Researcher: The target is an acetyltransferase of the GNAT family, and the binder is a 63-residue minibinder.

Target sequence: MDRNTNSQPTIEYATQDDIEAVTDLWVRLARDQRLHESAVLPERNRESMRETLAAHQVAECLLVARVGGSVVGFASFTLERGTLALDTTRGLLSNIYVDPPFRGRGIGTALLEAAEDELASQGASVVTLEVMAMNDDARRFYARHGYDPYRVSMKRSLEDDDRSKSDTHSKGDR

Starting binder sequence: MEFLRGVRNLKGFVKALDEIKQEAKDAGYSPDEVREILLEAYEIYRQFKEERVRSGEPPNEPD

Modelled complex:
């Protein structure tokens, strides 16, 4: 079998040697999220995310997808941590990403299902995630996998209000 | 706080986490408890690193 052209995707826990490749994929994810109005700066957060991904790797909370020896996707996840008591144990899918040339091959589904299975084995009965409101493709992907909205984050720009407070000096409208 | 002492780069950070992981295993903690211990140690490290940056010390260039 020619490994470079017909290799089947595999899903496995990341090793320490995978951290640089996964960090690169995270930066691509963050860049893609900018197209959907994310405020997260991709390159400025590379180092802190490298450390987060490394911690998740050591904690066995980081999966990679491989094709022909190359890391082409990843998922990071944890049990939800917080100070408020909840009525159930919830898992959090923090990141999931498949490099664009490898999409449409079921790799995202395989990563998602493996993360869900692991979180269930840890006692989660619910898995939550966040998706950018403008990211229609990701929203459709999660909906096909049984995810429903349950919380909405909202924002309002405050820069437009400066015009309404300065009634005599403004020459432009905005 | 000995986990935070001397951490300068990713390799040292991973080594410190691996040591905590092994110590928790040796103490008889379950896999789920070990995971919680590791993630909590990482959160403490993040807070410590954030305080050093806020005090005006230039961030290290890890690469």
């Amino acid at each position: 079998m020619d490994r470079n052209t017909n290799s089947q995707p595999t899903i496995e826990y990341a090793t320490q040697d995978d951290i640089e490749a996964v960090t690169d994929l995270w930066v691509r994810l963050a860049r893609d999220q900018r197209l959907h109005e994310s405020a997260v700066l991709p390159e400025r957060n590379r180092e802190s995310m490298r450390e987060t991904l490394a911690a998740h790797q050591v904690a066995e909370c980081l999966l990679v997808a491989r094709v022909g020896g190359s890391v082409v996707g990843f998922a990071s996840f944890t049990l939800e941590r917080g100070t408020l008591a909840l009525d159930t144990t919830r898992g959090l899918l923090s990141n999931i990403y498949v490099d664009p040339p490898f999409r449409g091959r079921g790799i995202g589904t395989a990563l998602l299902e493996a993360a869900e299975d692991e979180l269930a084995s840890q006692g989660a009965s619910v898995v939550t995630l966040e998706v950018m409101a403008m990211n229609d493709d990701a929203r459709r992907f999660y909906a096909r996998h049984g995810y429903d909205p349950y919380r909405v984050s909202m924002k309002r720009s405050l820069e437009d209000d400066d015009r309404s407070k300065s009634d005599t000096h403004s020459k432009g409208d905005r | 706080m000995e986990f935070l002492r001397g951490v300068r780069n990713l390799k040292g950070f991973v080594k410190a986490l691996d040591e905590i992981k092994q110590e928790a295993k040796d103490a008889g903690y379950s896999p789920d408890e070990v995971r919680e211990i590791l993630l909590e140690a990482y959160e403490i490290y993040r807070q410590f690193k954030e305080e050093r940056v806020r005090s005006g010390e230039p961030p290290n260039e890890p690469d």

Where does the binder sit?

Modeller: On a mostly helical site that runs from target R50 to C61 and takes in Q16, E118 and Q122. The binder meets it with helices 2 and 3. Every structure and outcome here is a computed prediction, and none comes from an experiment.

Researcher: The first round is R35->E, in binder helix 3. What happens?

Modeller: The modelled interface deteriorates sharply. Arginine hydrogen-bonds to the backbone of target A59, rests against C61 and Q122, and forms a salt bridge with E118. With glutamate, the binder has no reliable placement. A shorter, negative side chain probably loses those contacts and may repel the acidic residues nearby.

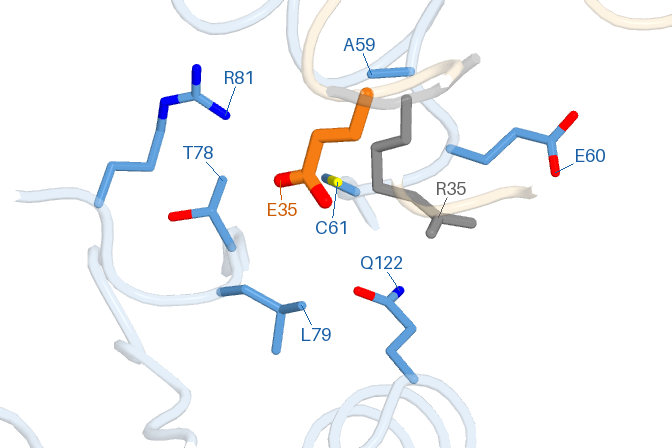
R35->E laid onto the earlier pose near target A59, C61 and Q122, with the old side chain gray, the new one orange and target residues blue. The close-ups each come from a single predicted structure, whose polar contacts are dashed; a bond that most other predictions lack is treated as absent in the text.

Researcher: What about Y42->I, on the same helix?

Modeller: A large predicted loss. Tyrosine lies against target E51, T52 and A55, and hydrogen-bonds to both the side chain and backbone of T52. The variant cannot be placed with confidence, plausibly because isoleucine has neither the ring's reach nor its hydroxyl.

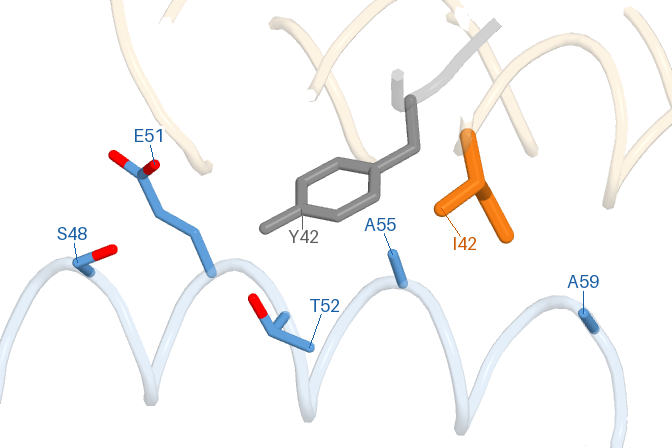
Y42->I, with target E51, T52 and A55.

Researcher: And V14->N, in helix 2?

Modeller: It badly underperforms the starting design in silico. Valine sits against target Q16, whereas asparagine leaves the binding arrangement uncertain. The two are similar in size, which suggests that valine's nonpolar surface matters.

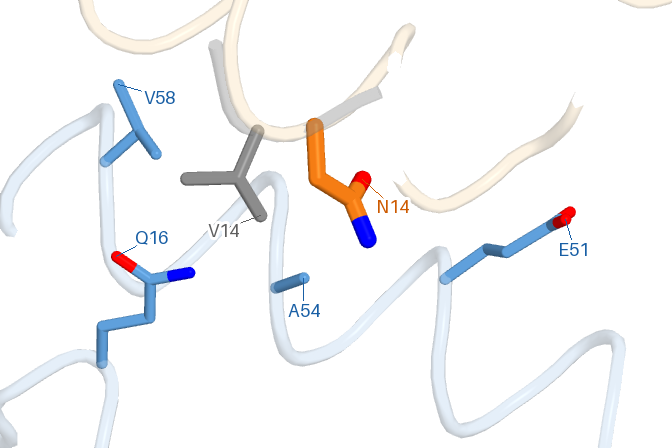
V14->N laid onto the earlier pose, with target Q16, A54 and V58.

Researcher: How does V14->S fare?

Modeller: It too is predicted to be very harmful. No dependable complex emerges to show what replaces valine's contact with target Q16. Both polar replacements point to a need for hydrophobic packing here, even against a glutamine, whose side chain has a nonpolar stem.

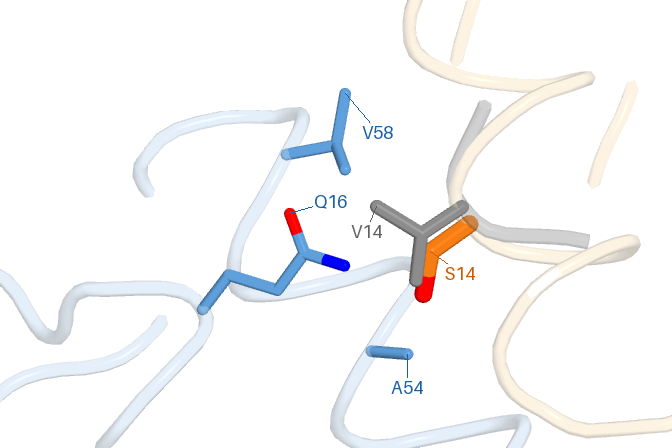
V14->S, with target Q16, A54 and V58.

Researcher: Back in helix 3, what does R35->K do?

Modeller: It brings a predicted loss, so the start remains the best design so far. Lysine keeps the positive charge, yet the binder's position becomes uncertain. Charge alone seems insufficient: arginine's broad, flat guanidinium group may be better at engaging target A59, C61, E118 and Q122 together.

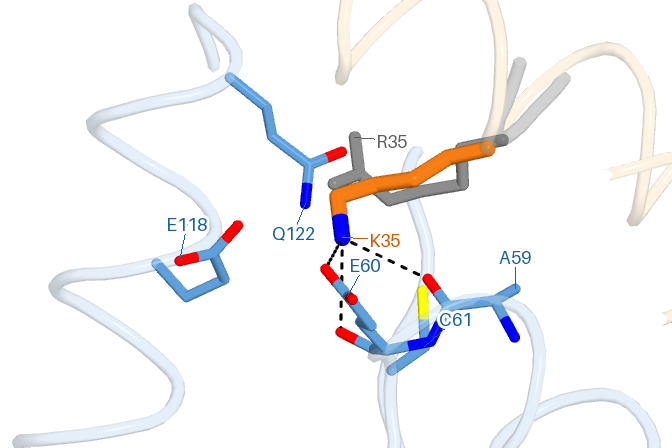
R35->K, with target A59, C61, E118 and Q122.

Researcher: Next is D18->L, in helix 2.

Modeller: The modelled interface improves, and the substitution is carried forward. Aspartate only grazes target V58, while leucine packs against it, a likely better match for that hydrophobic side chain. The binder also shifts, and its F13 loses contact with target A54.

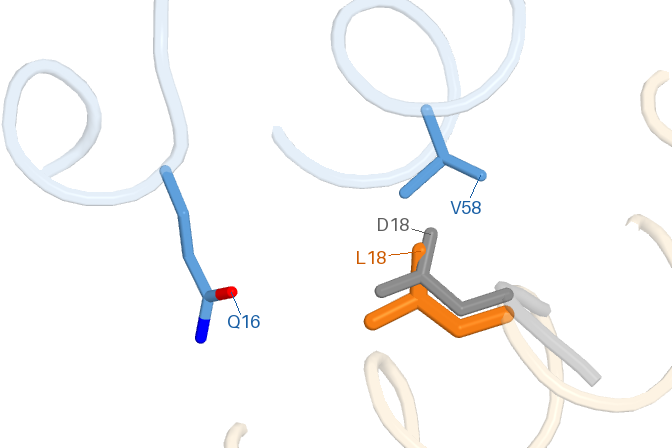
D18->L, with target Q16 and V58.

Researcher: What comes of P59->T, in a binder loop?

Modeller: It is predicted to be harmless, with no gain over the best design so far, so proline stays. The binder's placement changes, but neither residue makes lasting contact with the target, which probably explains the even result.

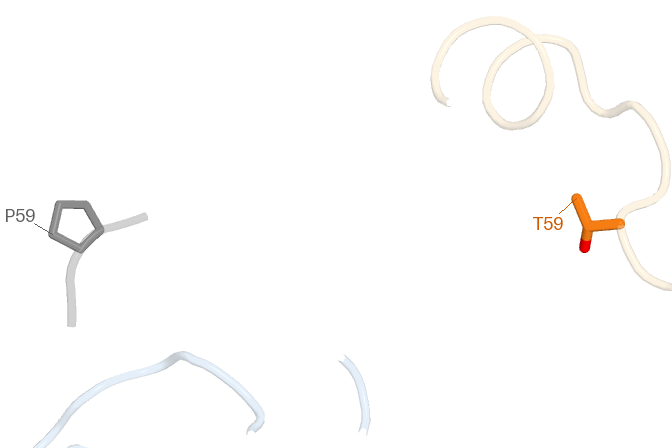
P59->T, with the old binder laid onto the new pose and no target residue close enough to draw.

Researcher: And D32->N, in helix 3?

Modeller: That outperforms the best design so far in silico and is kept alongside L18. Aspartate hardly reaches target Q122. Asparagine settles against it and hydrogen-bonds to its backbone as the binder repositions. An amide can donate a hydrogen bond where a carboxylate cannot, which may account for the difference.

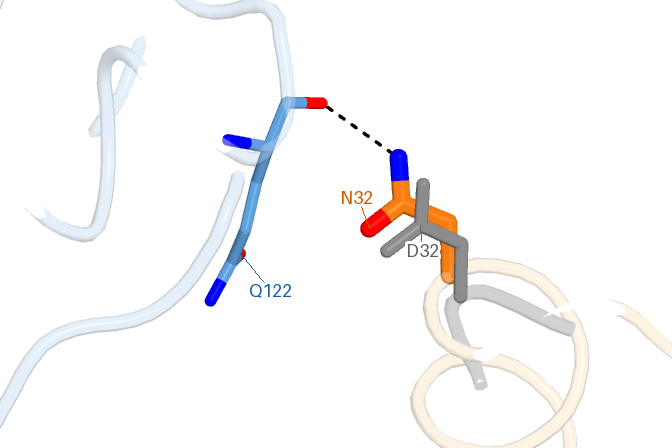
D32->N, with target Q122.

Researcher: The next round is R35->S, about a turn further along.

Modeller: The modelled interface deteriorates, and arginine stays. In this background, arginine packs against target A59 and Q122, without its earlier salt bridge. Serine makes a hydrogen bond to the backbone of A59 but gives up the packing. Taken with glutamate and lysine, this suggests that arginine's size and shape matter.

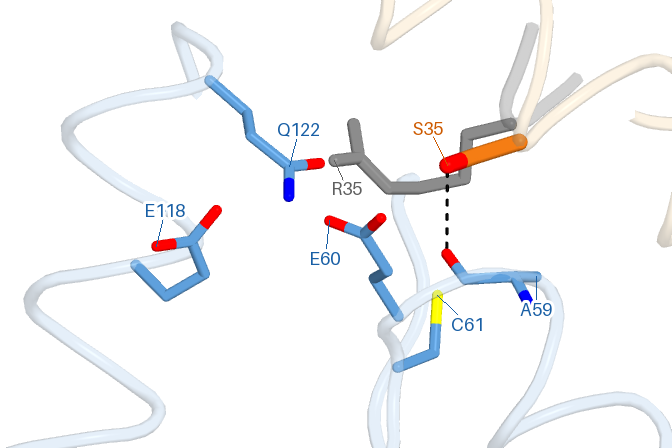
R35->S, with target A59, C61, E118 and Q122.

Researcher: What happens with F13->H, in helix 2?

Modeller: There is a large predicted loss. Phenylalanine lies against target E51 and A55. Histidine keeps the E51 contact and adds a hydrogen bond to its backbone, but loses A55. The binder moves, bringing its K21 against target V58. The added contacts apparently cannot make up for a more polar ring at this position.

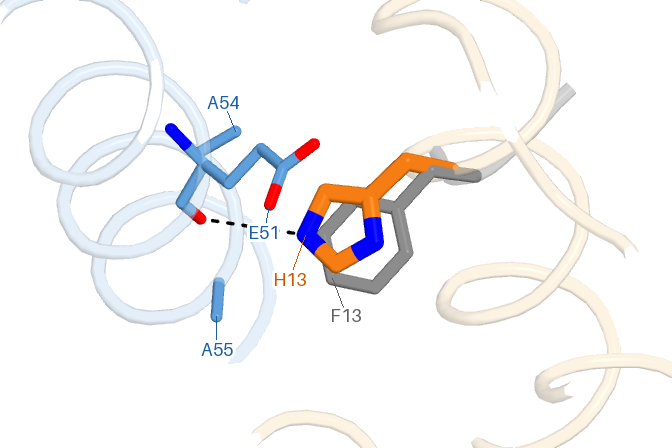
F13->H, with target E51, A54 and A55.

Researcher: And F13->S?

Modeller: It underperforms by a wide margin in silico. The ring that touches target E51 and A55 is gone, and no convincing arrangement of the complex remains. Serine is probably too small and polar to fill that space.

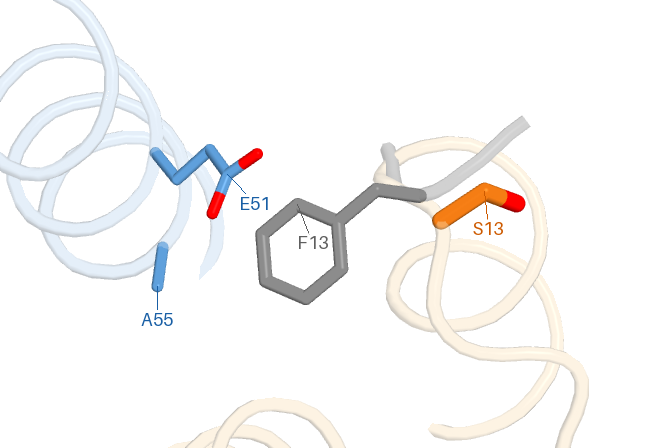
F13->S, with target E51 and A55.

Researcher: How about N32->M, in helix 3?

Modeller: It is predicted to be harmful, so asparagine is retained. Methionine still leans on target Q122, but the hydrogen bond to its backbone disappears. Aspartate also lacks that bond, which supports it as the source of asparagine's advantage.

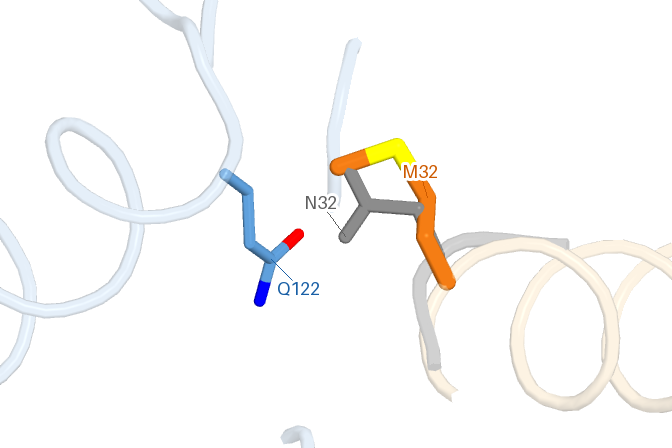
N32->M, with target Q122.

Researcher: What does F13->L give, in helix 2?

Modeller: A large predicted gain, and L13 joins L18 and N32 in the best design so far. Phenylalanine contacts target E51 and A55, while leucine contacts only E51, so the contacts do not explain the result. One reading that also fits histidine and serine is that the position needs a hydrophobic side chain, and leucine fits more easily than a rigid ring.

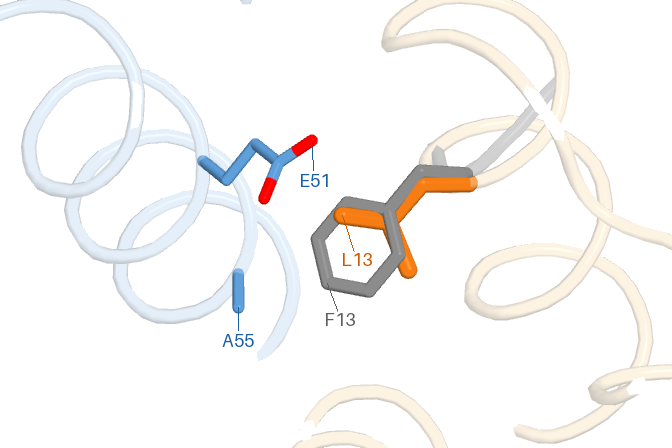
F13->L, with target E51 and A55.

Researcher: One turn along that helix, what about L17->V?

Modeller: The modelled interface deteriorates greatly. Leucine covers target A55 and V58, and with valine the binder finds no well-defined position. Valine is also hydrophobic, but it is shorter and less favorable in a helix, so it may fall short of that patch or unsettle helix 2.

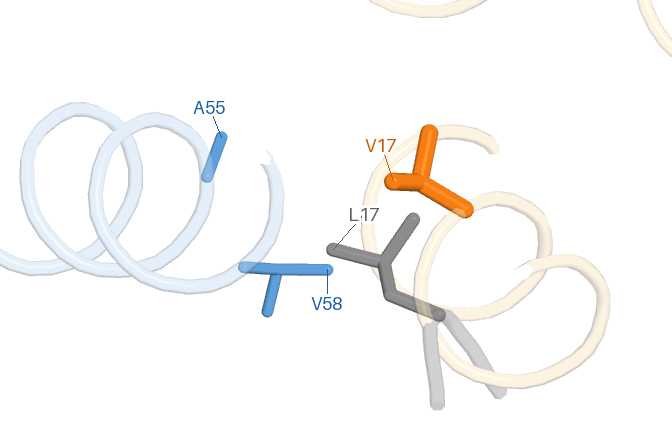
L17->V, with target A55 and V58.

Researcher: And K21->M, further along helix 2?

Modeller: It is predicted to be strongly harmful. Lysine forms a salt bridge with target E60 and a hydrogen bond to the backbone of V58. Methionine has a similar length but no charged amino group to make either interaction, which may be why the variant cannot be reliably placed.

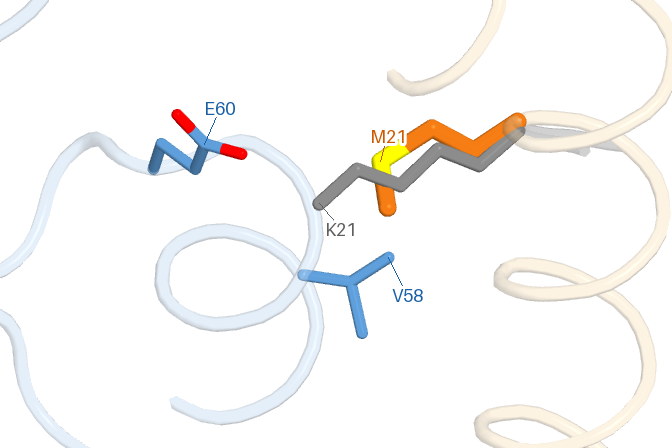
K21->M laid onto the earlier pose, with target V58 and E60.

Researcher: What is the effect of L10->Y, earlier in that helix?

Modeller: The prediction is essentially unchanged, and leucine stays. Both residues lie against target R50 and E51, and tyrosine also reaches A54. There seems to be room for a larger side chain, though the extra contact brings no evident benefit.

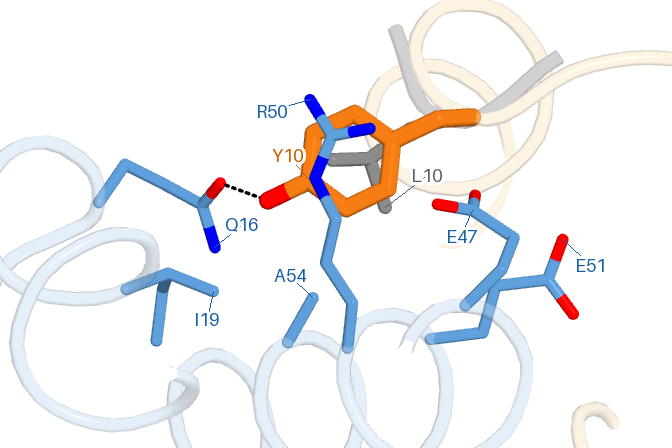
L10->Y, with target R50, E51 and A54.

Researcher: How does L18->I compare, also in helix 2?

Modeller: It performs about the same in silico and is not adopted. Isoleucine rests against target V58 as leucine does, suggesting that hydrophobic contact matters more here than the exact branching.

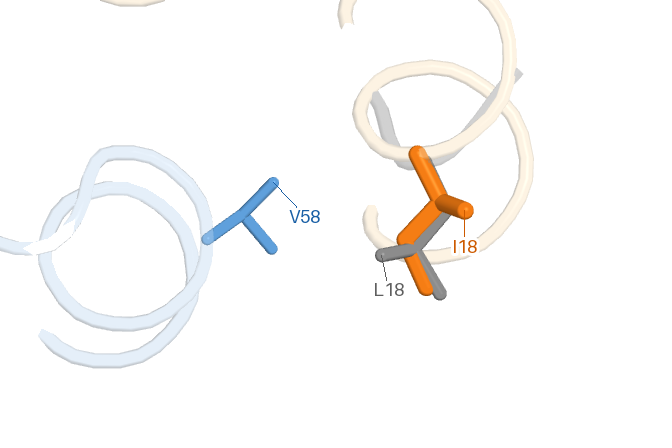
L18->I, with target V58.

Researcher: And E43->L, in helix 3?

Modeller: It is predicted to be neutral, so glutamate remains. Glutamate only brushes target R81, and leucine makes no persistent contact with the target. The position appears too peripheral for its charge to count for much.

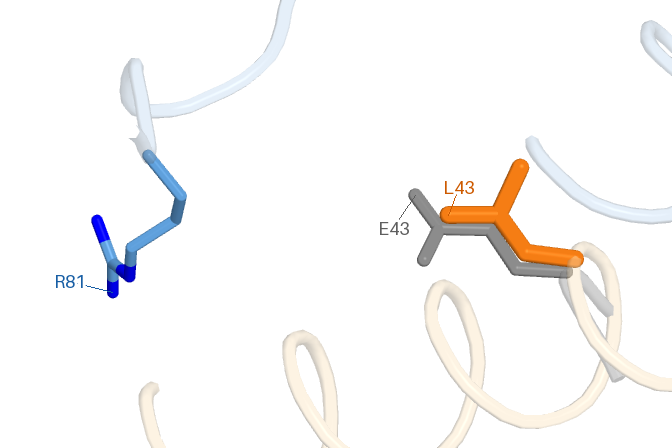
E43->L, with target R81.

Researcher: Which design is best overall?

Modeller: The one carrying F13->L, D18->L and D32->N. It far outperforms the start in silico, and its interface is predicted with confidence.

Its sequence: MEFLRGVRNLKGLVKALLEIKQEAKDAGYSPNEVREILLEAYEIYRQFKEERVRSGEPPNEPD

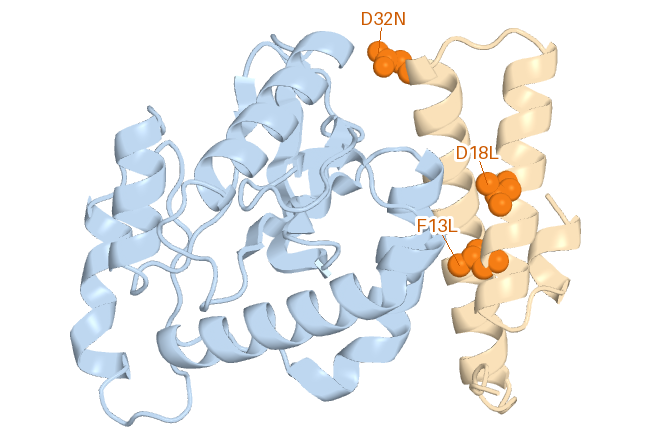
The whole final complex, with the target pale blue, the binder pale orange and the side chains that differ from the start as orange spheres.

Researcher: So what does this target want from a binder?

Modeller: The predictions favor a hydrophobic center over target A55, V58 and A59, supplied by binder L17, L18, L38 and L39. Position 17 prefers leucine to the shorter valine, while 18 accepts leucine or isoleucine. Beside them, leucine is favored at binder position 13 against target E51, and valine at 14 against target Q16.

Around that center, they favor specific polar partners. Binder K21 pairs with target E60 and the backbone of V58, binder Y42 hydrogen-bonds to target T52, and binder N32 to the backbone of target Q122. Binder R35 spans target A59, C61 and Q122, and even lysine does not match it. Binder Y45 and K49 engage target E51, though no round tests them, or L38 and L39.

The predictions argue against polar residues at binder positions 13 and 14, against aspartate at 18 or 32, and against giving up the side-chain groups of K21, N32, R35 or Y42. Binder positions 10, 43 and 59 each tolerate the one substitution tried, with no predicted gain.